How does a binder grip a surface where hydrophobic side chains from helices and strands lie among charged and polar groups? It must cover the nonpolar patches while compensating any polar atom it takes away from water. That is the task here for a nanobody against a bacterial stress-response A/B barrel domain-containing protein. All structures and binding effects below are computed, and would need experiments to confirm them.

Target: MERRKFIVSTAIAAISTGAMANVLGSEPLVNTEKKFYNHYLLFWLKKDLSEKQVEDFAQFFRDLSKLPYLKSIHYGKPANSSPRAVLDNSFSYNVVMTFDSLDDLETYGKLPEHLAIVKKYSVFWDKMQVHDSVLI

Starting nanobody: QLQLVETGGGLVKPGGSLRLSCVVSGFNVTNFGMAWVRQAPGKELEWVSSINAGSGRTYYEDSVKGRFTISTDNAKNTLYLQMSSLKPEDTAVYYCARGLYYLDFFDYWGQGTQVTVSS

Predicted starting complex, target first:
Amino acid sequence: MERRKFIVSTAIAAISTGAMANVLGSEPLVNTEKKFYNHYLLFWLKKDLSEKQVEDFAQFFRDLSKLPYLKSIHYGKPANSSPRAVLDNSFSYNVVMTFDSLDDLETYGKLPEHLAIVKKYSVFWDKMQVHDSVLI
Amino acid sequence: QLQLVETGGGLVKPGGSLRLSCVVSGFNVTNFGMAWVRQAPGKELEWVSSINAGSGRTYYEDSVKGRFTISTDNAKNTLYLQMSSLKPEDTAVYYCARGLYYLDFFDYWGQGTQVTVSS
């Protein structure tokens, strides 16, 4: 499903059939439901960290959770679900942060405290990936 | 090993100019977002500017727009910050950082270079 279809095509559904038609003319009214955004990250920590250091890394997410503009945060480690060909348990931690808007995501990322927290914990990881999505 | 090494800092008078360089090894700058982040004495970190080196799209914090220019030299794998019309409030340690976008984490940081703007 294309995100643009929700944004572009959606001024349609509620054209009044009465005499009180508004500026939208012949296009259906868009039902612009409030959309939320997931900021989803995967972290691969350095292999030479001790078990304690790997556990201590969870503090990164607790520190992030205290900052403004963040709607919600949930983080974890790979689950011990049944092995499958499509199961990728290679990551060390993942996190899903949810925001009310892309502007909030941008503002969150530029917070001085956010920058400081990221700099402090960036020495723990070898790699990370980011997947941003709009919830539908 | 990924490395980001900043150079080009120094002492400059108000109204002056400096060009900061960040030499990158271990990855190709064209495949990533890159940024400058600064920290003034006793202050918190402040994002300054970002570039998506692949697309050439640039982003600036409001107080530096029109005075600073971020760029890359892809052949040298190097990020630049051209600073003009420098003010005392631009005094800071300037860090080069790798970020996928201005919306994302900066996953690698350099050690910083000092810029001092004073009479």

Numbering runs sequentially along each chain, not by an antibody scheme, and residues belong to the nanobody unless assigned to the target. Each mutant is made from and compared with the parent, the best design so far.

Problem. Would Leu103Phe with Phe106Tyr, both in CDR3, count as affinity maturation?

Solution. No, predicted affinity stays flat, and the parent is kept. Leu103 only grazes target His39, whereas Phe103 rests against target Glu106 and Lys110. Tyr106 meets target Leu115 as Phe106 does, and Tyr101 gains a hydrogen bond to target Asp132. The added contacts bring no evident advantage.

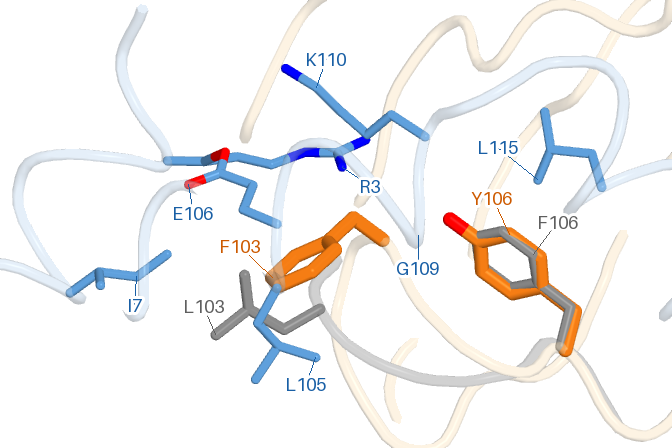
Leu103Phe and Phe106Tyr, with the old binder overlaid on the new pose, show old side chains in gray, new ones in orange, and target residues including Glu106, Lys110 and Leu115 in blue. Each close-up shows one of several predicted models, with close polar atoms joined by dashes; the text follows the consensus of the predictions, so the two can differ.

Problem. Does Tyr108Arg, in CDR3, hurt binding?

Solution. No, it is predicted to help, and this mutant becomes the parent. Tyrosine hydrogen-bonds to the target backbone at Asp126; arginine instead engages it at Ser122 and Trp125, where a helix gives way to a loop. Its guanidinium group has several donors, which plausibly suits neighbouring carbonyl oxygens. Elsewhere, Leu100 gains contact with target Met128, Leu103 with target Lys110, and Tyr102 hydrogen-bonds to target Glu106.

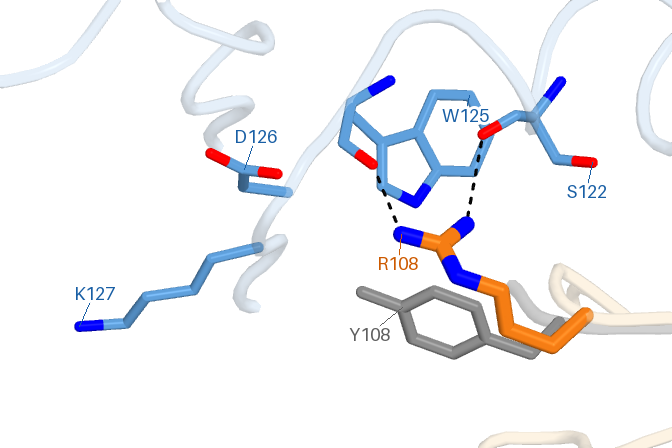
Tyr108Arg is shown with target Ser122, Trp125 and Asp126.

Problem. Does Asp104Leu, in CDR3, weaken or strengthen the association?

Solution. Neither, as modelled, so the parent stays. Aspartate hydrogen-bonds to target His39; leucine cannot, and merely brushes target Gly109. Leu103 and Phe105 also lose some packing. The histidine bond appears dispensable.

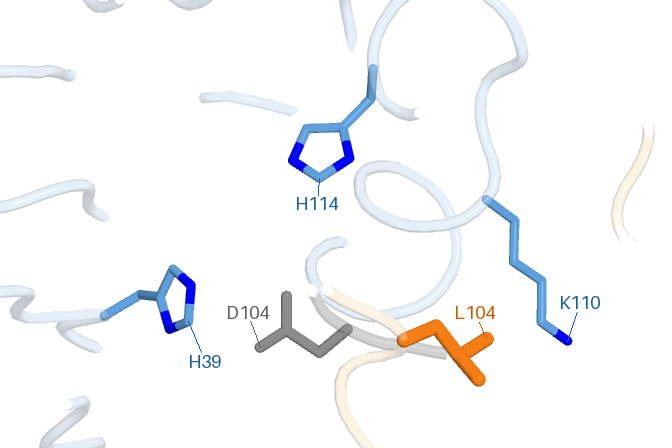
Asp104Leu is shown with target His39, Lys110 and His114.

Problem. Is Tyr102Asn, in CDR3, a help, a hindrance or neither?

Solution. Neither, by prediction, and it is not kept. Tyrosine lies against and hydrogen-bonds to target Glu106, while the smaller asparagine hardly reaches target His39. Leu103's packing and Asp104's hydrogen bond also disappear. The contacts do not explain why these losses are tolerated.

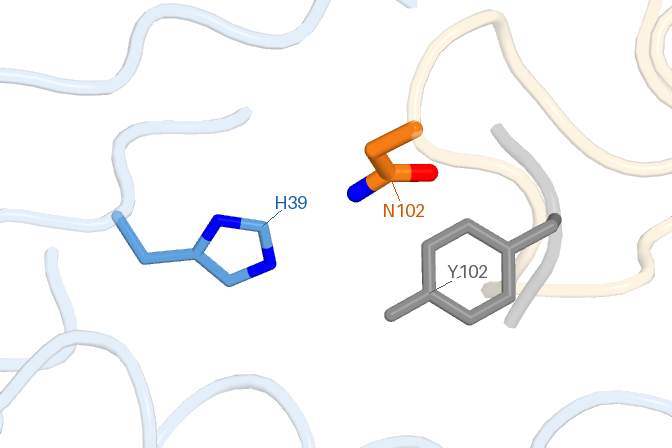
Tyr102Asn appears with target His39, the old binder overlaid on the new pose.

Problem. Would the CDR3 pair Phe105Ile and Asp107Ile mature affinity?

Solution. No, predicted affinity erodes sharply, and the parent stands. Phe105 nestles among target Leu41, Phe43, Phe60, Met97, His114, Val118 and Met128. Asp107 hydrogen-bonds to target Trp125 and, through its backbone, to target Ser122. The mutant cannot be placed reliably, so its contacts are unknown. Isoleucine may fill the pocket poorly and cannot replace aspartate's side-chain bonding, but neither mutation can be blamed separately.

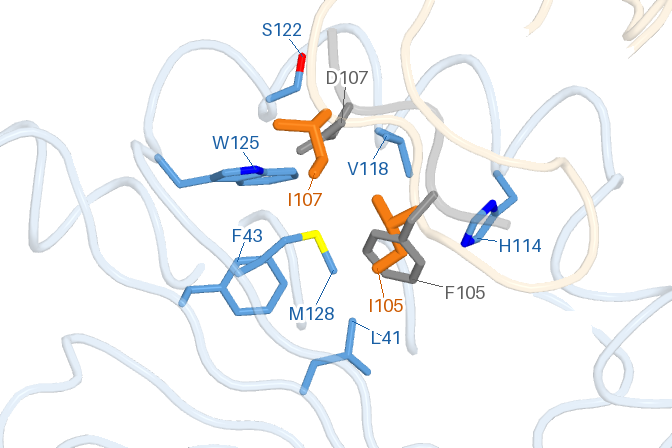
Phe105Ile and Asp107Ile appear with target residues including Leu41, Phe43 and Trp125.

Problem. Does Arg108Trp hurt binding?

Solution. Yes, computed binding suffers, so arginine stays. Tryptophan finds no lasting contact to replace the bonds to the target backbone. The pose shifts, and Asp107 loses its hydrogen bond to target Trp125. A rigid ring with one donor probably cannot bridge the same oxygens.

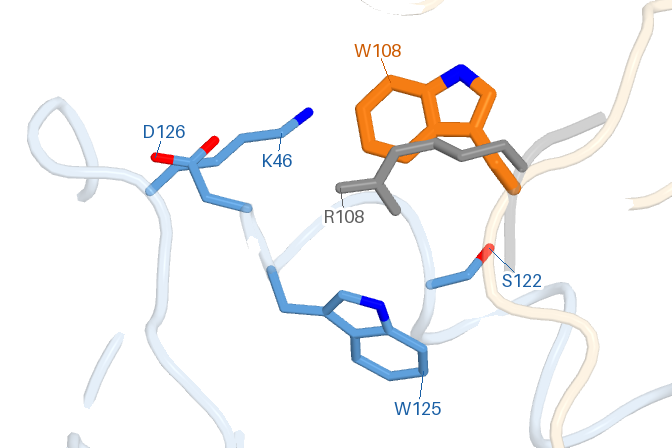
Arg108Trp is shown with target Lys46, Ser122 and Trp125.

Problem. Does Leu103Ile with Phe106Leu weaken or strengthen the association?

Solution. It strengthens the predicted association, and both mutations enter the parent. Ile103 keeps leucine's contact with target Lys110 but not with target Glu106, while Leu106 replaces phenylalanine against target Leu115. These aliphatic shapes may fit more comfortably, although the contacts do not explain the gain and neither mutation is tested alone.

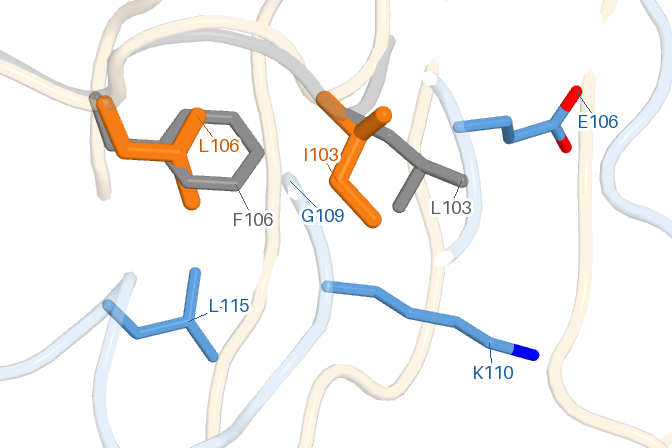
Leu103Ile and Phe106Leu appear with target Glu106, Lys110 and Leu115.

Problem. What is the verdict on Tyr59Leu, in CDR2, with Arg108Lys: help, hindrance or neither?

Solution. A predicted hindrance, leaving the parent unchanged. Position 59 goes from no stable contact to a glancing one with target Glu106. Lys108 only skims target Trp125, losing arginine's backbone bonds. Positive charge alone therefore seems insufficient, though Tyr59Leu could share the blame.

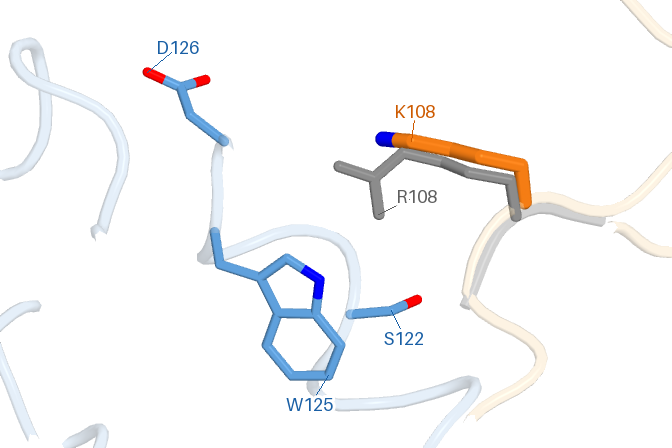
Arg108Lys is shown with target Ser122, Trp125 and Asp126.

Problem. Would Arg108Ile be an affinity-maturing change?

Solution. No, it erodes computed affinity and is discarded. Isoleucine's short hydrocarbon side chain cannot donate hydrogen bonds to target Ser122 or Trp125, and it finds no steady packing in exchange.

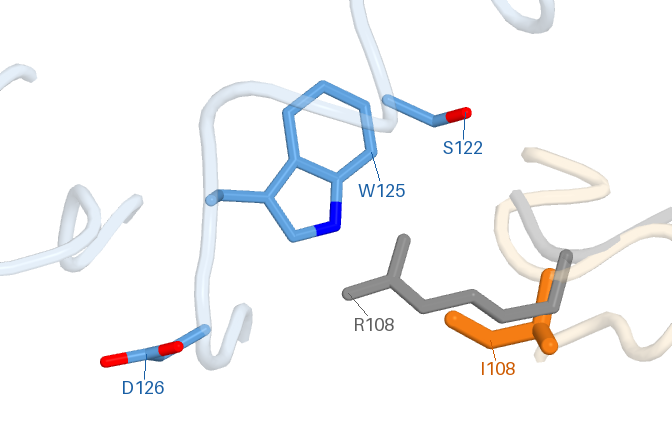
Arg108Ile appears with target Ser122, Trp125 and Asp126.

Problem. Does the CDR3 pair Tyr101Val and Arg108Tyr hurt binding?

Solution. Yes, modelled binding weakens, and the parent is retained. Val101 packs against target Lys110, whereas Tyr101 has no settled partner. Tyr108 trades arginine's bonds for one to the backbone of target Asp126. The pose shifts: Asp107's backbone bond moves from target Ser122 to target Trp125, and Leu100 leaves target Met128. Losing arginine is a likely cause, but valine's effect is not isolated.

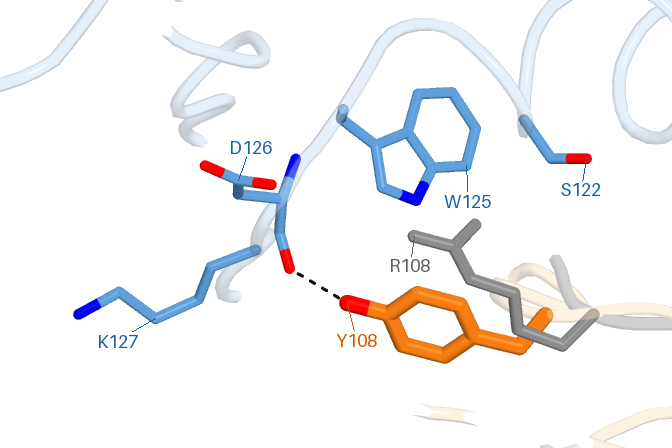
Arg108Tyr is shown with target Ser122, Trp125 and Asp126.

Problem. Does Arg108Asn weaken or strengthen the association?

Solution. It greatly weakens the predicted association, so the parent holds. Arginine's backbone bonds vanish without replacement, as does Asp107's bond to target Trp125. Asparagine can donate hydrogen bonds, but is probably too short to deliver them here.

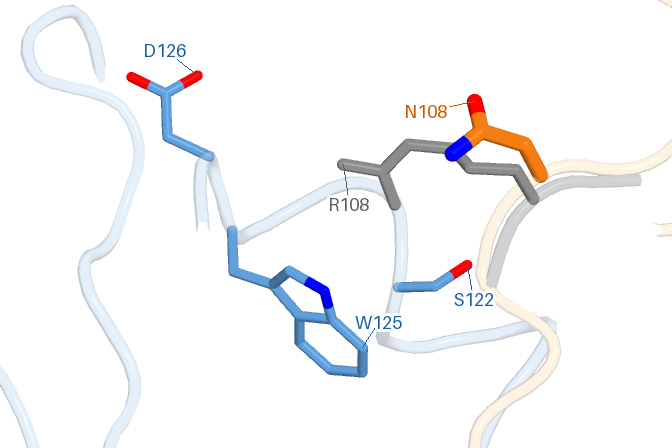
Arg108Asn appears with target Ser122, Trp125 and Asp126.

Problem. Is Tyr101Asn a help, a hindrance or neither?

Solution. A predicted help, and this mutant becomes the parent. Neither residue touches the target consistently, so contacts do not account for the gain. An effect on CDR3's preferred shape is possible, but speculative.

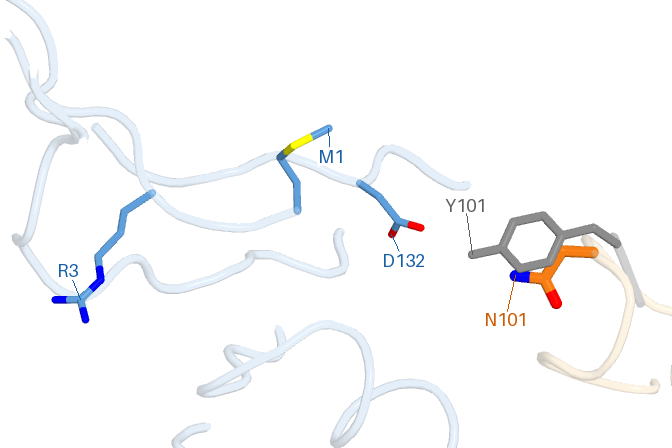
Tyr101Asn is shown with target Met1, Arg3 and Asp132.

Problem. Would Arg108Glu mature affinity?

Solution. No, expected affinity falls steeply, and arginine is kept. Glutamate makes no persistent target contact. Its carboxylate accepts hydrogen bonds where arginine donates them, and may be repelled by the target's backbone oxygens or nearby target Asp126.

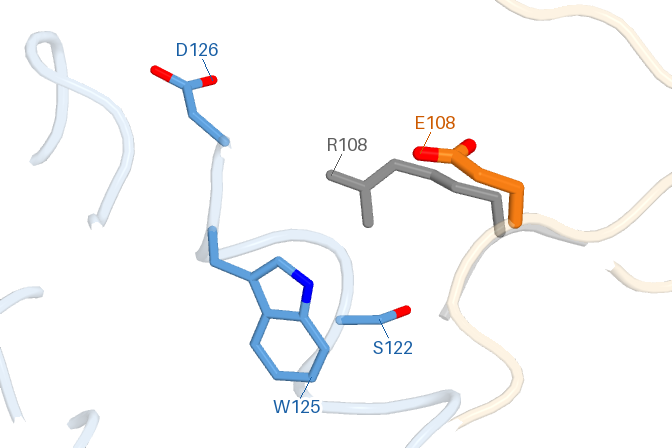
Arg108Glu appears with target Ser122, Trp125 and Asp126.

Problem. Does Leu100Met, in CDR3, with Arg108Ile hurt binding?

Solution. Yes, it is predicted to hurt, and neither mutation is kept. Methionine preserves leucine's contacts with target Met128 and Val130. Ile108 again forfeits the backbone bonds, and Asp107 loses contact with target Met128. Since Arg108Ile alone is unfavorable in an earlier parent, it probably explains this loss too.

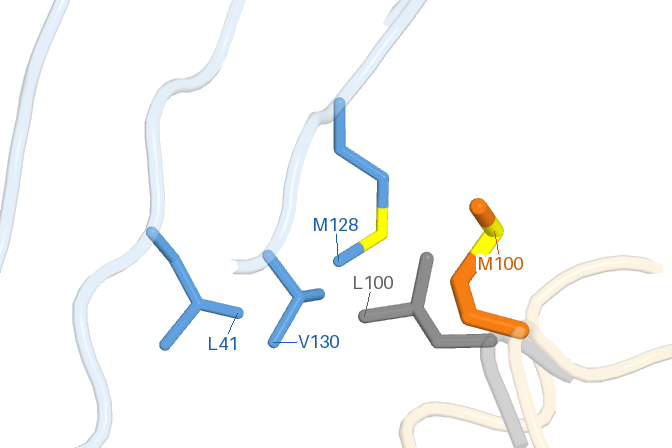
Leu100Met is shown with target Leu41, Met128 and Val130.

Problem. Does Asn101Tyr with Arg108Tyr weaken or strengthen the association?

Solution. It severely weakens the modelled association, so the parent remains. Unlike asparagine, Tyr101 grazes target Val130 and Asp132, while Tyr108 again swaps arginine's partners for target Asp126. Asp107 exchanges its hydrogen bonds for a backbone bond to target Trp125, and Asp104 approaches the like-charged target Asp132. Each mutation undoes an earlier gain, so both plausibly contribute.

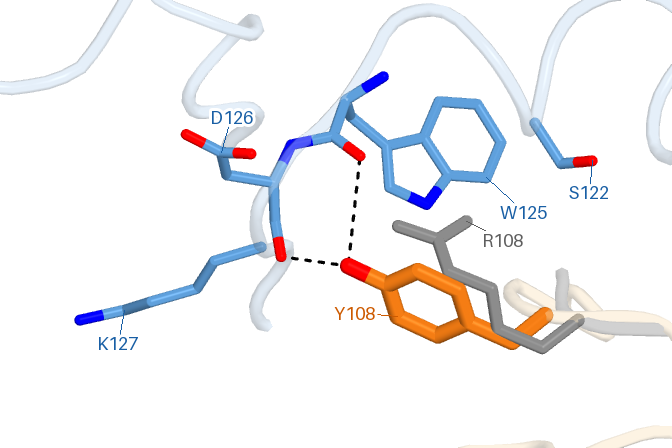
Arg108Tyr appears with target Ser122, Trp125, Asp126 and Lys127.

Problem. What is the verdict on Arg108Phe: help, hindrance or neither?

Solution. A large predicted hindrance, and it is discarded. Phenylalanine's ring has no donor for the target backbone at Ser122 and Trp125, and settles against nothing else. Bulk apparently cannot substitute for hydrogen bonding here.

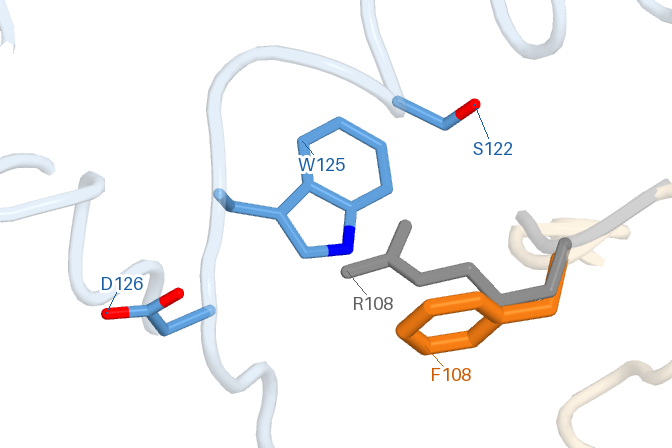
Arg108Phe is shown with target Ser122, Trp125 and Asp126.

The best design overall carries Tyr101Asn, Leu103Ile, Phe106Leu and Tyr108Arg. It is predicted to bind far better than the start, with moderate confidence in its modelled interface.

Final nanobody: QLQLVETGGGLVKPGGSLRLSCVVSGFNVTNFGMAWVRQAPGKELEWVSSINAGSGRTYYEDSVKGRFTISTDNAKNTLYLQMSSLKPEDTAVYYCARGLNYIDFLDRWGQGTQVTVSS

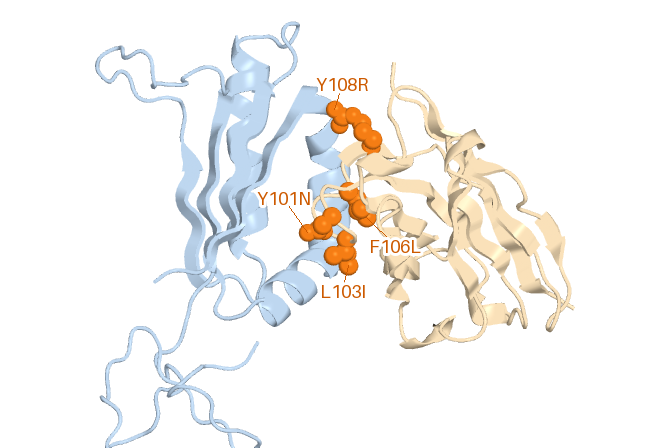
The final complex shows the target in pale blue, the binder in pale orange, and side chains that differ from the start as orange spheres.

Against this target, the predictions favor an interface carried by CDR3: aromatic Phe105 in the hydrophobic pocket, polar Asp107 beside target Trp125, and Arg108 reaching the target backbone with its long, multiple-donor side chain. Around these they favor aliphatic packing, with Ile103 and Leu106 as a pair and Leu100 against target Met128 and Val130, and they prefer asparagine to tyrosine at 101. Framework Glu44, Leu45, Trp47 and Trp109 add contacts along the target's helical surface, while positions 102 and 104 tolerate the substitutions tried.

The predictions argue against changing Phe105 and Asp107 together to isoleucine, and against replacing Arg108 with an aromatic, aliphatic, short polar or acidic residue. Even lysine, tested only alongside another mutation, appears to be a poor substitute.